Scientist: What surface does this minibinder cover on its target, the bacterial SCP orthologue domain-containing protein from Bifidobacterium?

The target sequence is: MAAIHKKDITAGMDAYDAWCDAAHALVGTEAATDIAPALPRPTMALAVRYSLHMLELKAPGPGVEVRVAPWGAVKILDGPASDPHNLTPPDVIELEPAVWLRVASGITSWDEEREAGHISAVGERDDLSAILPLG

The starting binder is: MSLEELIEIQFKQVIAYRRFLLQIADSVKEFPQDEGLKELFESAKRTLEQAIADYEKDLKKAQ

Modelled complex:
């Protein structure tokens, strides 16, 4: 399942840009890891889906599932999916929408969000800092 | 890792994925015309079903 339908890519890019603009207006007014601009829920959904699409393009593969409830999920990175025969657990990362959008846009780093307790990860591949922010 | 450690991780992941699925279900109700959310729900449901099957299979090996 694709992160975003082709027909929605332009709307997704616009929603992501709108989120980034709103979030940047808040930089310096509160702690960076607290930035969460209030946007309409359909806009949030499109922004999340578009940014997950960017992640999928940058790091394609079936290796790690990234979940951003309630709007989307993608699989990324090379390597095997979980395999019970080899005792390989699934690699999963879970983020709230604003947390994901902050690291995707570069408002915060992966380490800042991890230290803030905002990242839920299971498995060996639990650090996306090398591929963030998204370009 | 041991089979018992794998089973513990699998159980936690089943619980987490069920929570994820319920959150998506709420969004589908809120935006019933959003095709993307419906597709996400069905994909997540299939993934959860597979996670449960894997967990149950490995649980039986440990007994």

Colleague: Its two helices lie across the target's strands, around Arg67, Val92, Glu94 and Val122, and over loops carrying Pro70, Pro89 and Pro90. They also reach the target's N-terminus and its helical residues Arg41 and Arg49. Every structure and outcome here is computed, not measured.

Scientist: Each trial changes the parent, the best binder so far. Gly36, in the second helix, only grazes target His5 and Arg49. Would Gly36Gln be expected to raise or lower binding?

Colleague: Raise it, most likely, and by a wide predicted margin. The glutamine rests against both residues and hydrogen-bonds to the target backbone at Ala3 and His5. Having a side chain here may fill a gap, and replacing flexible glycine may also steady the helix. This becomes the parent.

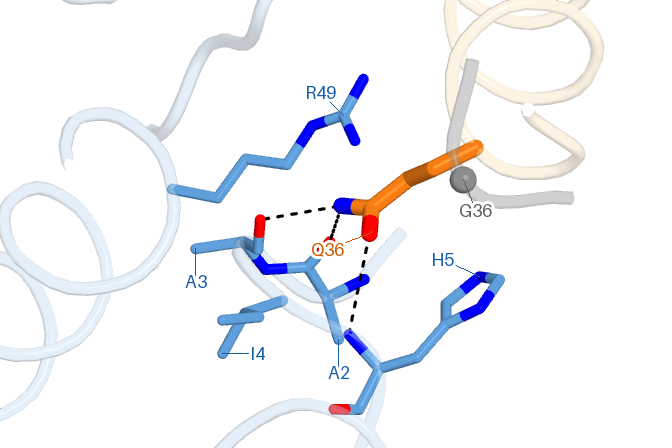
Gly36Gln near target Ala3, His5 and Arg49, with the old residue in gray, the new side chain in orange and target residues in blue. The close-ups each come from a single predicted structure, whose polar contacts are dashed; some don't hold up in repeat predictions, and the text doesn't count them.

Scientist: In the first helix, binder Phe20 lies against target Arg67, Ala69 and Ala73, while binder Gln36 has the contacts you just described. Is Phe20Val + Gln36His worth it?

Colleague: Probably not; binding is predicted to fall sharply, so the parent stays. Valine reaches only target Arg67. Histidine touches target Met1, His5 and Arg49 and hydrogen-bonds to His5, but the backbone bonds go. Binder Tyr17 also loses target Glu65, and binder Gln23 loses target Ala69. Removing the broad aromatic ring plausibly loosens this area, though the blame cannot be assigned to either change.

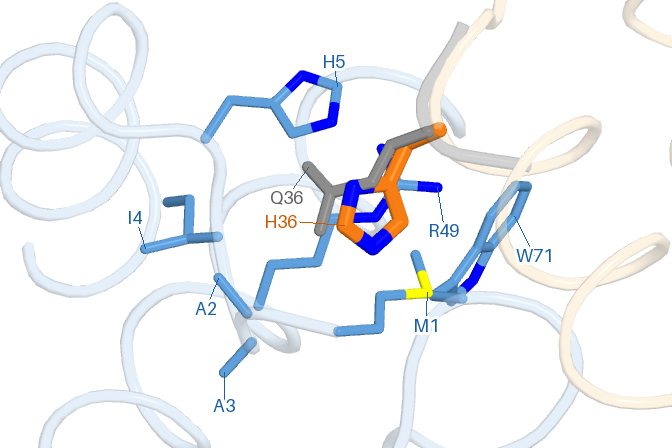
Gln36His beside target Met1, His5, Arg49 and Trp71.

Scientist: Also in the first helix, Leu3 has no lasting target contact, and Gln13 touches target Pro90 and Val122, hydrogen-bonding to the Pro90 backbone. Should Leu3Ile + Gln13His go into affinity maturation?

Colleague: It's optional; predicted binding seems unaffected, and neither is carried forward. Isoleucine just brushes target Leu87. Histidine keeps the glutamine's contacts, hydrogen bond included, and adds target Val92, so it may simply do the same job.

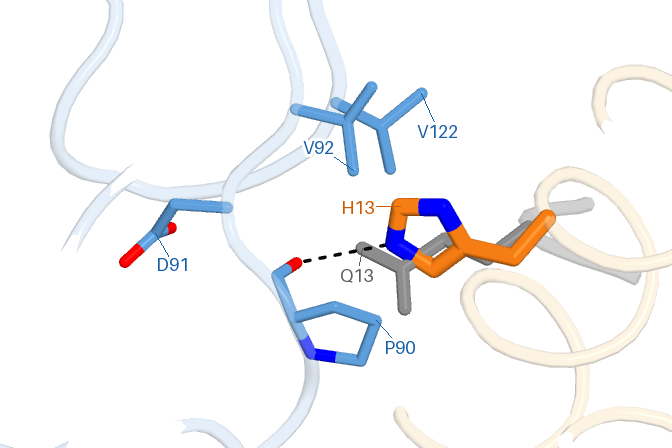
Gln13His with target Pro90, Val92 and Val122.

Scientist: Given that same hydrogen bond from Gln13 to target Pro90, does Gln13Phe favor binding or disfavor it?

Colleague: It disfavors it in the prediction, so the parent keeps glutamine. The ring sits against target Pro90 and Val92 but loses Val122 and cannot make the hydrogen bond. In this parent, the new packing apparently fails to repay those losses.

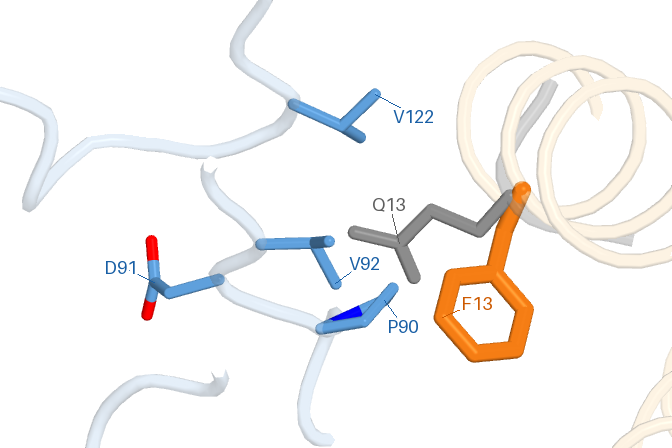
Gln13Phe with target Pro90, Asp91, Val92 and Val122.

Scientist: Asp54, in the second helix, leans on target Pro84. Should Asp54Val be considered a gain-of-binding variant?

Colleague: No, it is predicted to be neutral and is not kept. Valine makes no persistent contact with the target, which suggests that the contact with Pro84 contributes little.

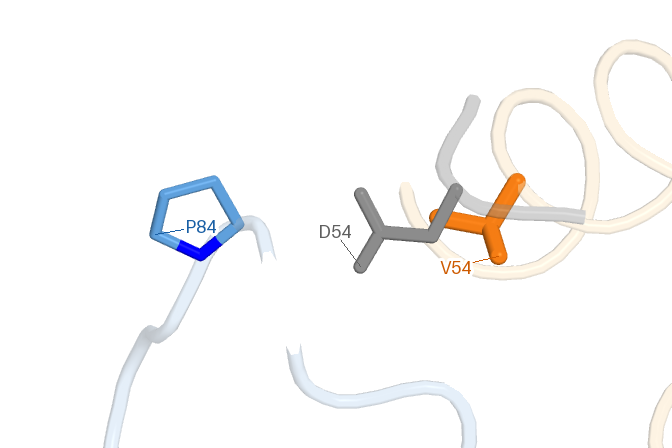
Asp54Val near target Pro84.

Scientist: Ala16, in the first helix, hardly reaches target Arg67 and Glu94. Would Ala16Lys raise or lower binding relative to the parent?

Colleague: Neither; binding is expected to stay level, and alanine remains. Lysine does form a salt bridge with target Glu94, hydrogen-bond to Ser120 and touch Val122. The cost of ordering a long, charged side chain and stripping away its water may cancel those gains.

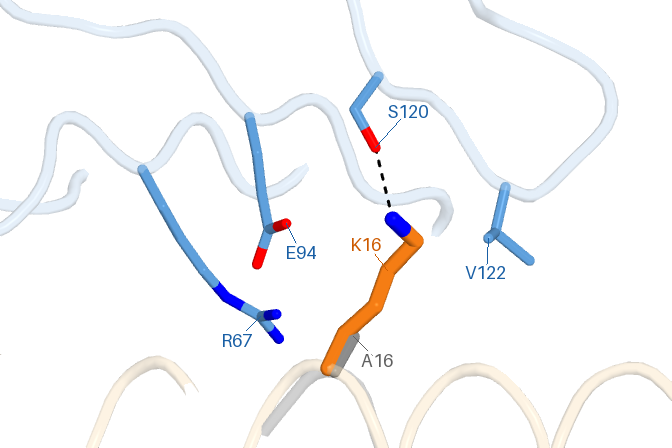
Ala16Lys among target Arg67, Glu94, Ser120 and Val122.

Scientist: Back to Gln36, which bonds to the target's N-terminal backbone and lies against its His5 and Arg49. Is Gln36Ser worth it?

Colleague: Not for binding; no change is expected, so glutamine stays. Serine keeps only the packing against target Arg49, while binder Glu30 gains packing against target Arg41. The glutamine's hydrogen bonds therefore look dispensable. Its advantage over glycine may come from reaching Arg49 or from a less flexible backbone.

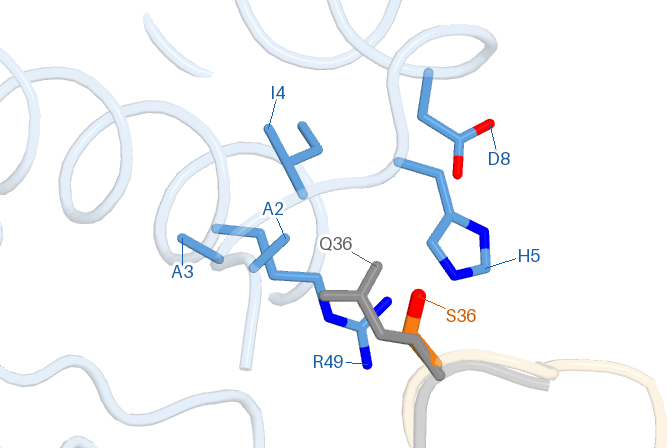
Gln36Ser near target Ala3, His5, Asp8 and Arg49.

Scientist: Gln23, in the first helix, rests on target Ala69. Should Gln23Glu go into the maturation round?

Colleague: Optional; modelled binding seems unaffected, and the parent stands. Glutamate has nearly the same shape and touches the same alanine, so the added charge seems to matter little here.

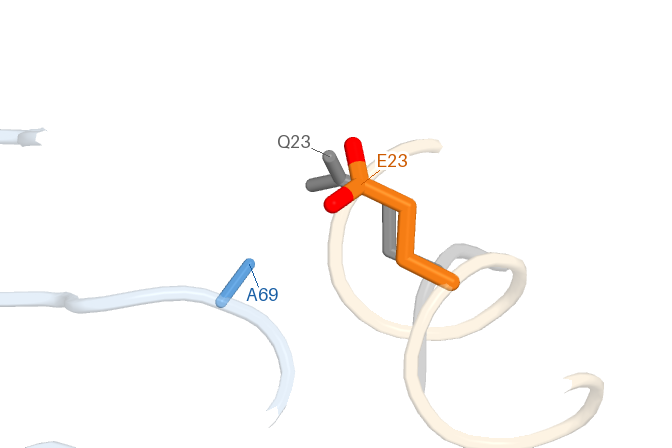
Gln23Glu beside target Ala69.

Scientist: Tyr17, midway along the first helix, hydrogen-bonds to target Glu65 and presses against both Glu65 and Arg67. Does Tyr17Ser favor binding or disfavor it?

Colleague: It favors it strongly in the prediction, giving a new parent. Serine gives up target Glu65 and hydrogen-bonds to Arg67. Elsewhere, binder Lys12 gains packing against target Val122, and binder Leu40 against target Trp71. One reading is that the bulky tyrosine holds the helix off the strands, whereas a small polar residue lets it settle.

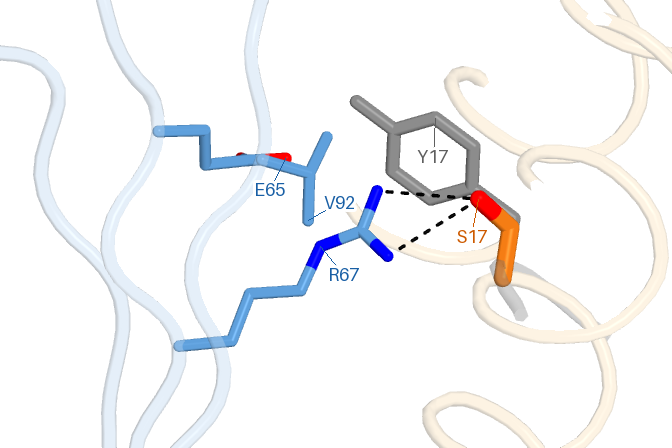
Tyr17Ser with target Glu65, Arg67 and Val92.

Scientist: Leu40, in the second helix, nestles against target Met1, Trp71 and Gly72. Does Leu40Tyr count as a gain-of-binding variant?

Colleague: No, it is predicted to lose binding, so leucine stays. Tyrosine retains those neighbors, adds target Ala73 and hydrogen-bonds to the backbone of target Ala3. The contacts alone don't explain the loss; perhaps the larger, more polar ring fits this space poorly.

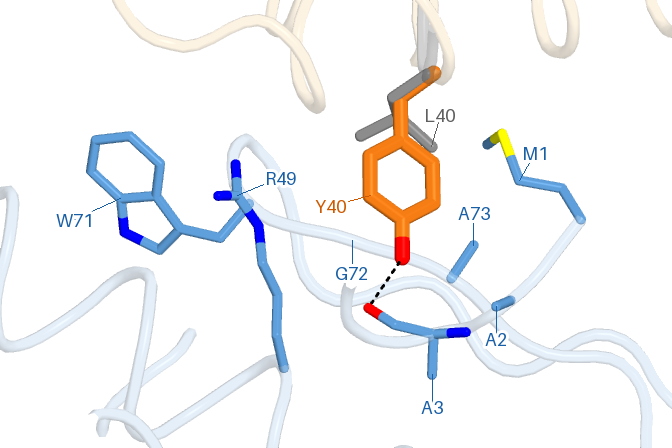
Leu40Tyr among target Met1, Ala3, Trp71, Gly72 and Ala73.

Scientist: Lys12, in the first helix, touches target Val122. Gln36 now bonds to the target backbone at Ala2, Ala3 and His5, and still meets Arg49. Would Lys12Leu + Gln36Met raise or lower binding?

Colleague: Neither, by the prediction, and the parent is retained. Leucine keeps target Val122. Methionine trades the hydrogen bonds for packing against target Met1, Ile4, His5 and Arg49, and binder Glu39 settles against His5. Although the changes are paired, this fits the idea that position 36 accepts quite different side chains.

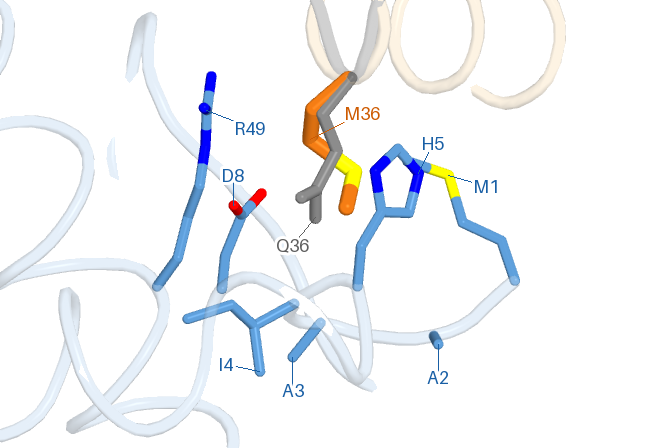
Gln36Met beside target Met1, Ile4, His5 and Arg49.

Scientist: In this parent, Gln13 bonds to the backbone of target Pro90 and touches Val122. Ser27, further along the same helix, lies on target Pro70. Is Gln13Phe + Ser27Ala worth it?

Colleague: Probably, yes. A gain in binding is predicted, and both are carried forward. Phenylalanine covers target Pro90 and Val92, and alanine stays on Pro70. Binder Ile9 also gains target Pro90, and binder Asp54 gains target Pro84.

Scientist: Yet Gln13Phe alone lowers predicted binding in the earlier parent. Is alanine responsible?

Colleague: Possibly, since it suits both a helix and a nonpolar proline neighbor. But this parent also has Ser17, one turn from position 13, which may leave the ring more room than tyrosine does. No variant separates those explanations.

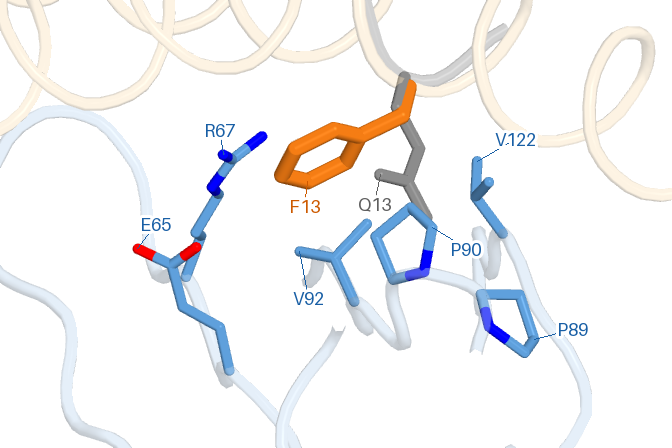
Gln13Phe with target Glu65, Arg67, Pro90, Val92 and Val122.

Scientist: Lys57, late in the second helix, has no stable target contact in this parent. Does Lys57Glu belong in affinity maturation?

Colleague: It's optional; computed binding seems unaffected, and lysine stays. Glutamate only skims target His85, probably too lightly for the charge reversal to matter.

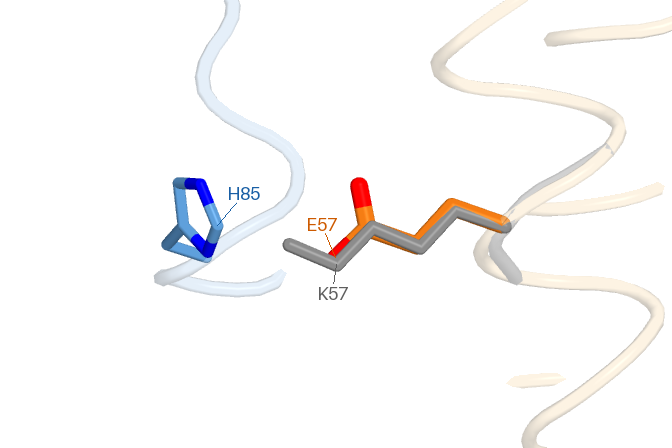
Lys57Glu near target His85.

Scientist: Asp26, in the first helix, also lacks a regular partner on the target. Does Asp26Glu favor binding or disfavor it?

Colleague: Neither, the prediction suggests, so it is left out. Glutamate makes no lasting contact either, and a little extra length with the same charge presumably alters nothing the target senses.

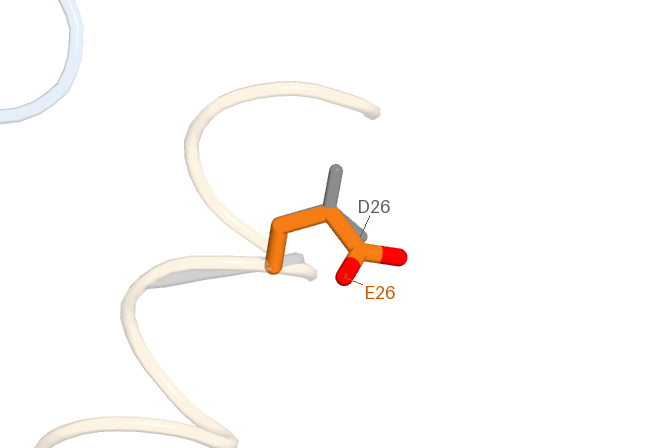
Asp26Glu, with no target residue close enough to be drawn.

Scientist: Arg19, in the first helix, forms a salt bridge with target Glu94. Should Arg19His be considered a gain-of-binding variant?

Colleague: No, the predicted effect is neutral, and arginine remains. Histidine loses the bridge and finds no replacement. Together with Ala16Lys, this suggests that pairing a charge with target Glu94 brings little net benefit.

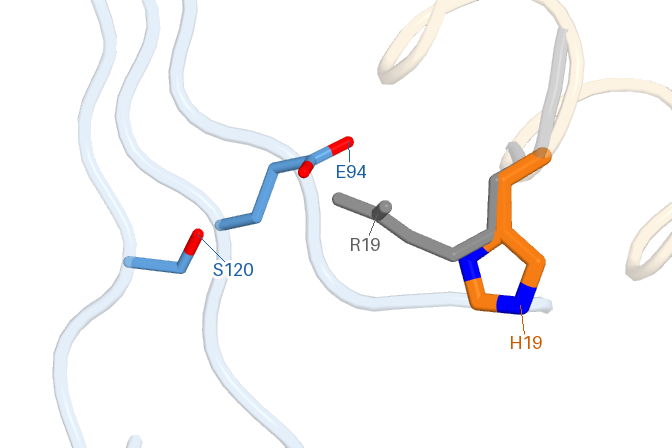
Arg19His near target Glu94 and Ser120.

Scientist: Binder Phe13 now rests on target Pro90 and Val92. Would Phe13Tyr be expected to raise or lower binding?

Colleague: Neither; it would likely leave modelled binding unchanged, so phenylalanine stays. Tyrosine covers the same residues. The ring appears to supply the contact, with the hydroxyl adding nothing evident.

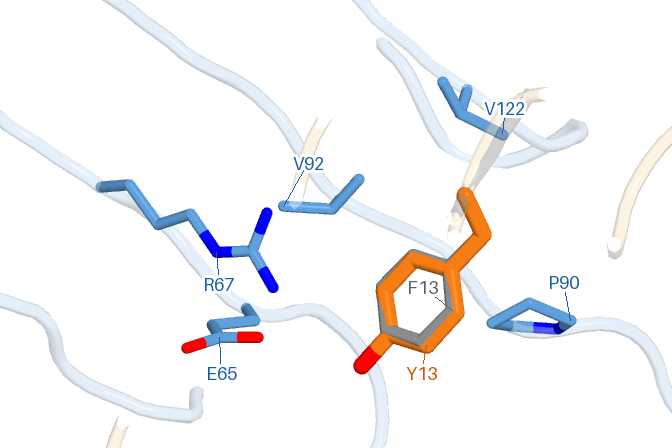
Phe13Tyr among target Glu65, Arg67, Pro90 and Val92.

Scientist: Ile24, in the first helix, makes only glancing contact with target Pro70. Is Ile24Val worth it?

Colleague: Not for binding; no change is expected, and the parent stands. Valine sits more firmly against the proline, and binder Met1 picks up target Glu124, but these adjustments seem too minor to count.

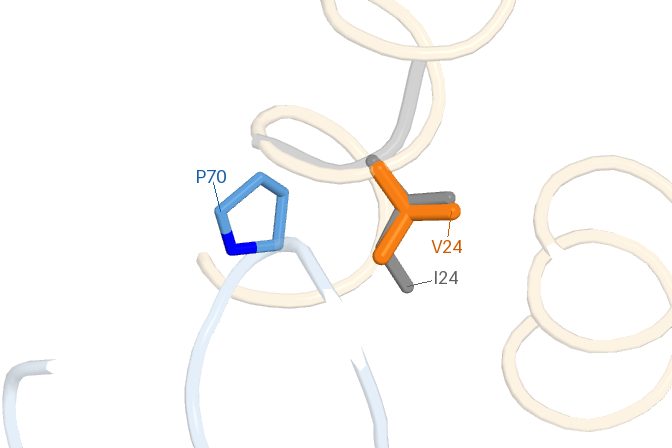
Ile24Val beside target Pro70.

Scientist: Binder Leu3 now grazes target Leu87, and Asp34, in the loop between the binder's helices, forms a salt bridge with target Arg49. Should Leu3Arg + Asp34Glu go into the maturation round?

Colleague: Optional again; predicted binding holds level, and neither is kept. Arginine only brushes target Pro84 and Leu87, while glutamate preserves the bridge. Binder Leu6 and Glu30 gain packing against target Pro84 and Arg41 respectively, and binder Gln36 loses its bond to target Ala2. Either acidic residue appears able to serve at position 34.

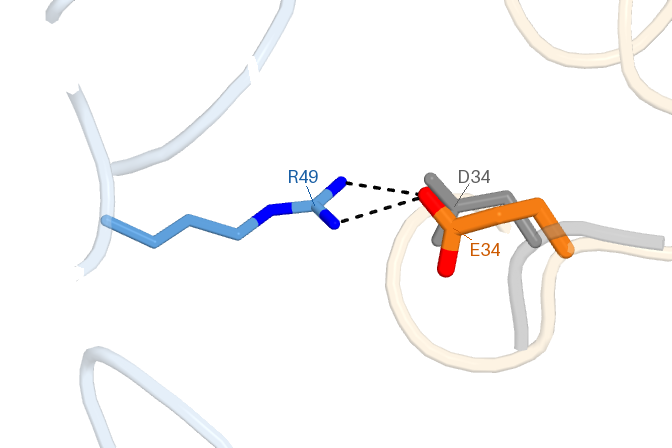
Asp34Glu with target Arg49.

Scientist: Binder Asp54, in the second helix, lies against target Pro84 in this parent. Does Asp54Glu favor binding or disfavor it?

Colleague: Neither, it seems from the prediction, so aspartate stays. Glutamate keeps the charge and rests on the same proline. Since valine is also neutral here in an earlier parent, this position probably contributes little.

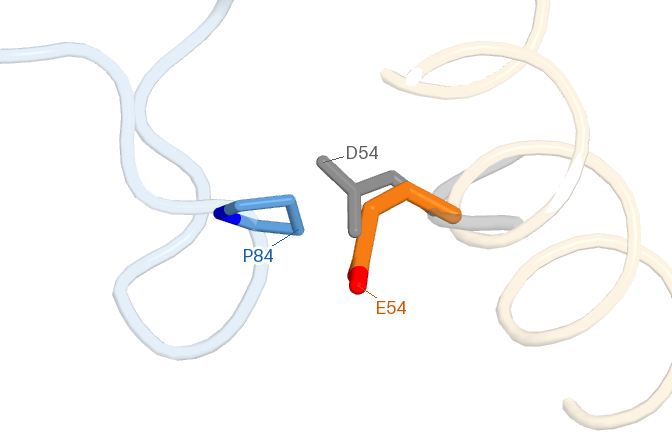
Asp54Glu beside target Pro84.

Scientist: Which design comes out best overall?

Colleague: The one carrying Gln13Phe + Tyr17Ser + Ser27Ala + Gly36Gln. Its predicted binding is far better than that of the start, and its interface is modelled with confidence.

Its sequence is: MSLEELIEIQFKFVIASRRFLLQIADAVKEFPQDEQLKELFESAKRTLEQAIADYEKDLKKAQ

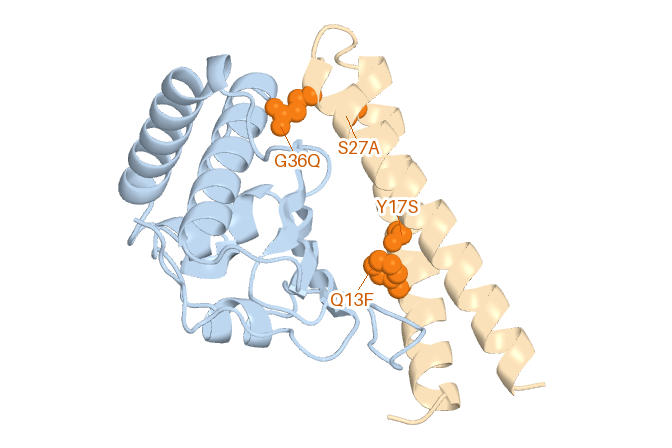
The whole final complex, with the target in pale blue, the binder in pale orange and the side chains that differ from the start as orange spheres.

Scientist: So what does this target want from a binder?

Colleague: The predictions most clearly favor a small polar residue at binder position 17, where serine meets target Arg67, and something more than glycine at 36, against target Arg49. Glutamine and serine both serve there, as apparently does methionine. They also favor Phe13 on target Pro90 and Val92 together with Ala27 on target Pro70, in a binder that already has Ser17; tyrosine does as well at 13.

Around these, the best design keeps nonpolar packing: binder Leu6 and Ile9 on target Pro89, binder Phe20 across target Arg67, Ala69 and Ala73, and binder Phe31, Leu37 and Leu40 around target Trp71. Of those binder positions, only 20 and 40 are varied, so the importance of the others is inferred from contacts.

Scientist: And what should a designer avoid?

Colleague: The predictions disfavor tyrosine at 17 or 40, glycine at 36, the pair Phe20Val + Gln36His, and Gln13Phe alone while Tyr17 is present. Adding or removing a salt bridge to target Glu94, or altering charge at binder positions 23, 54 and 57, makes little computed difference. On this surface, the predictions seem to favor side chains of the right size over those that simply add contacts.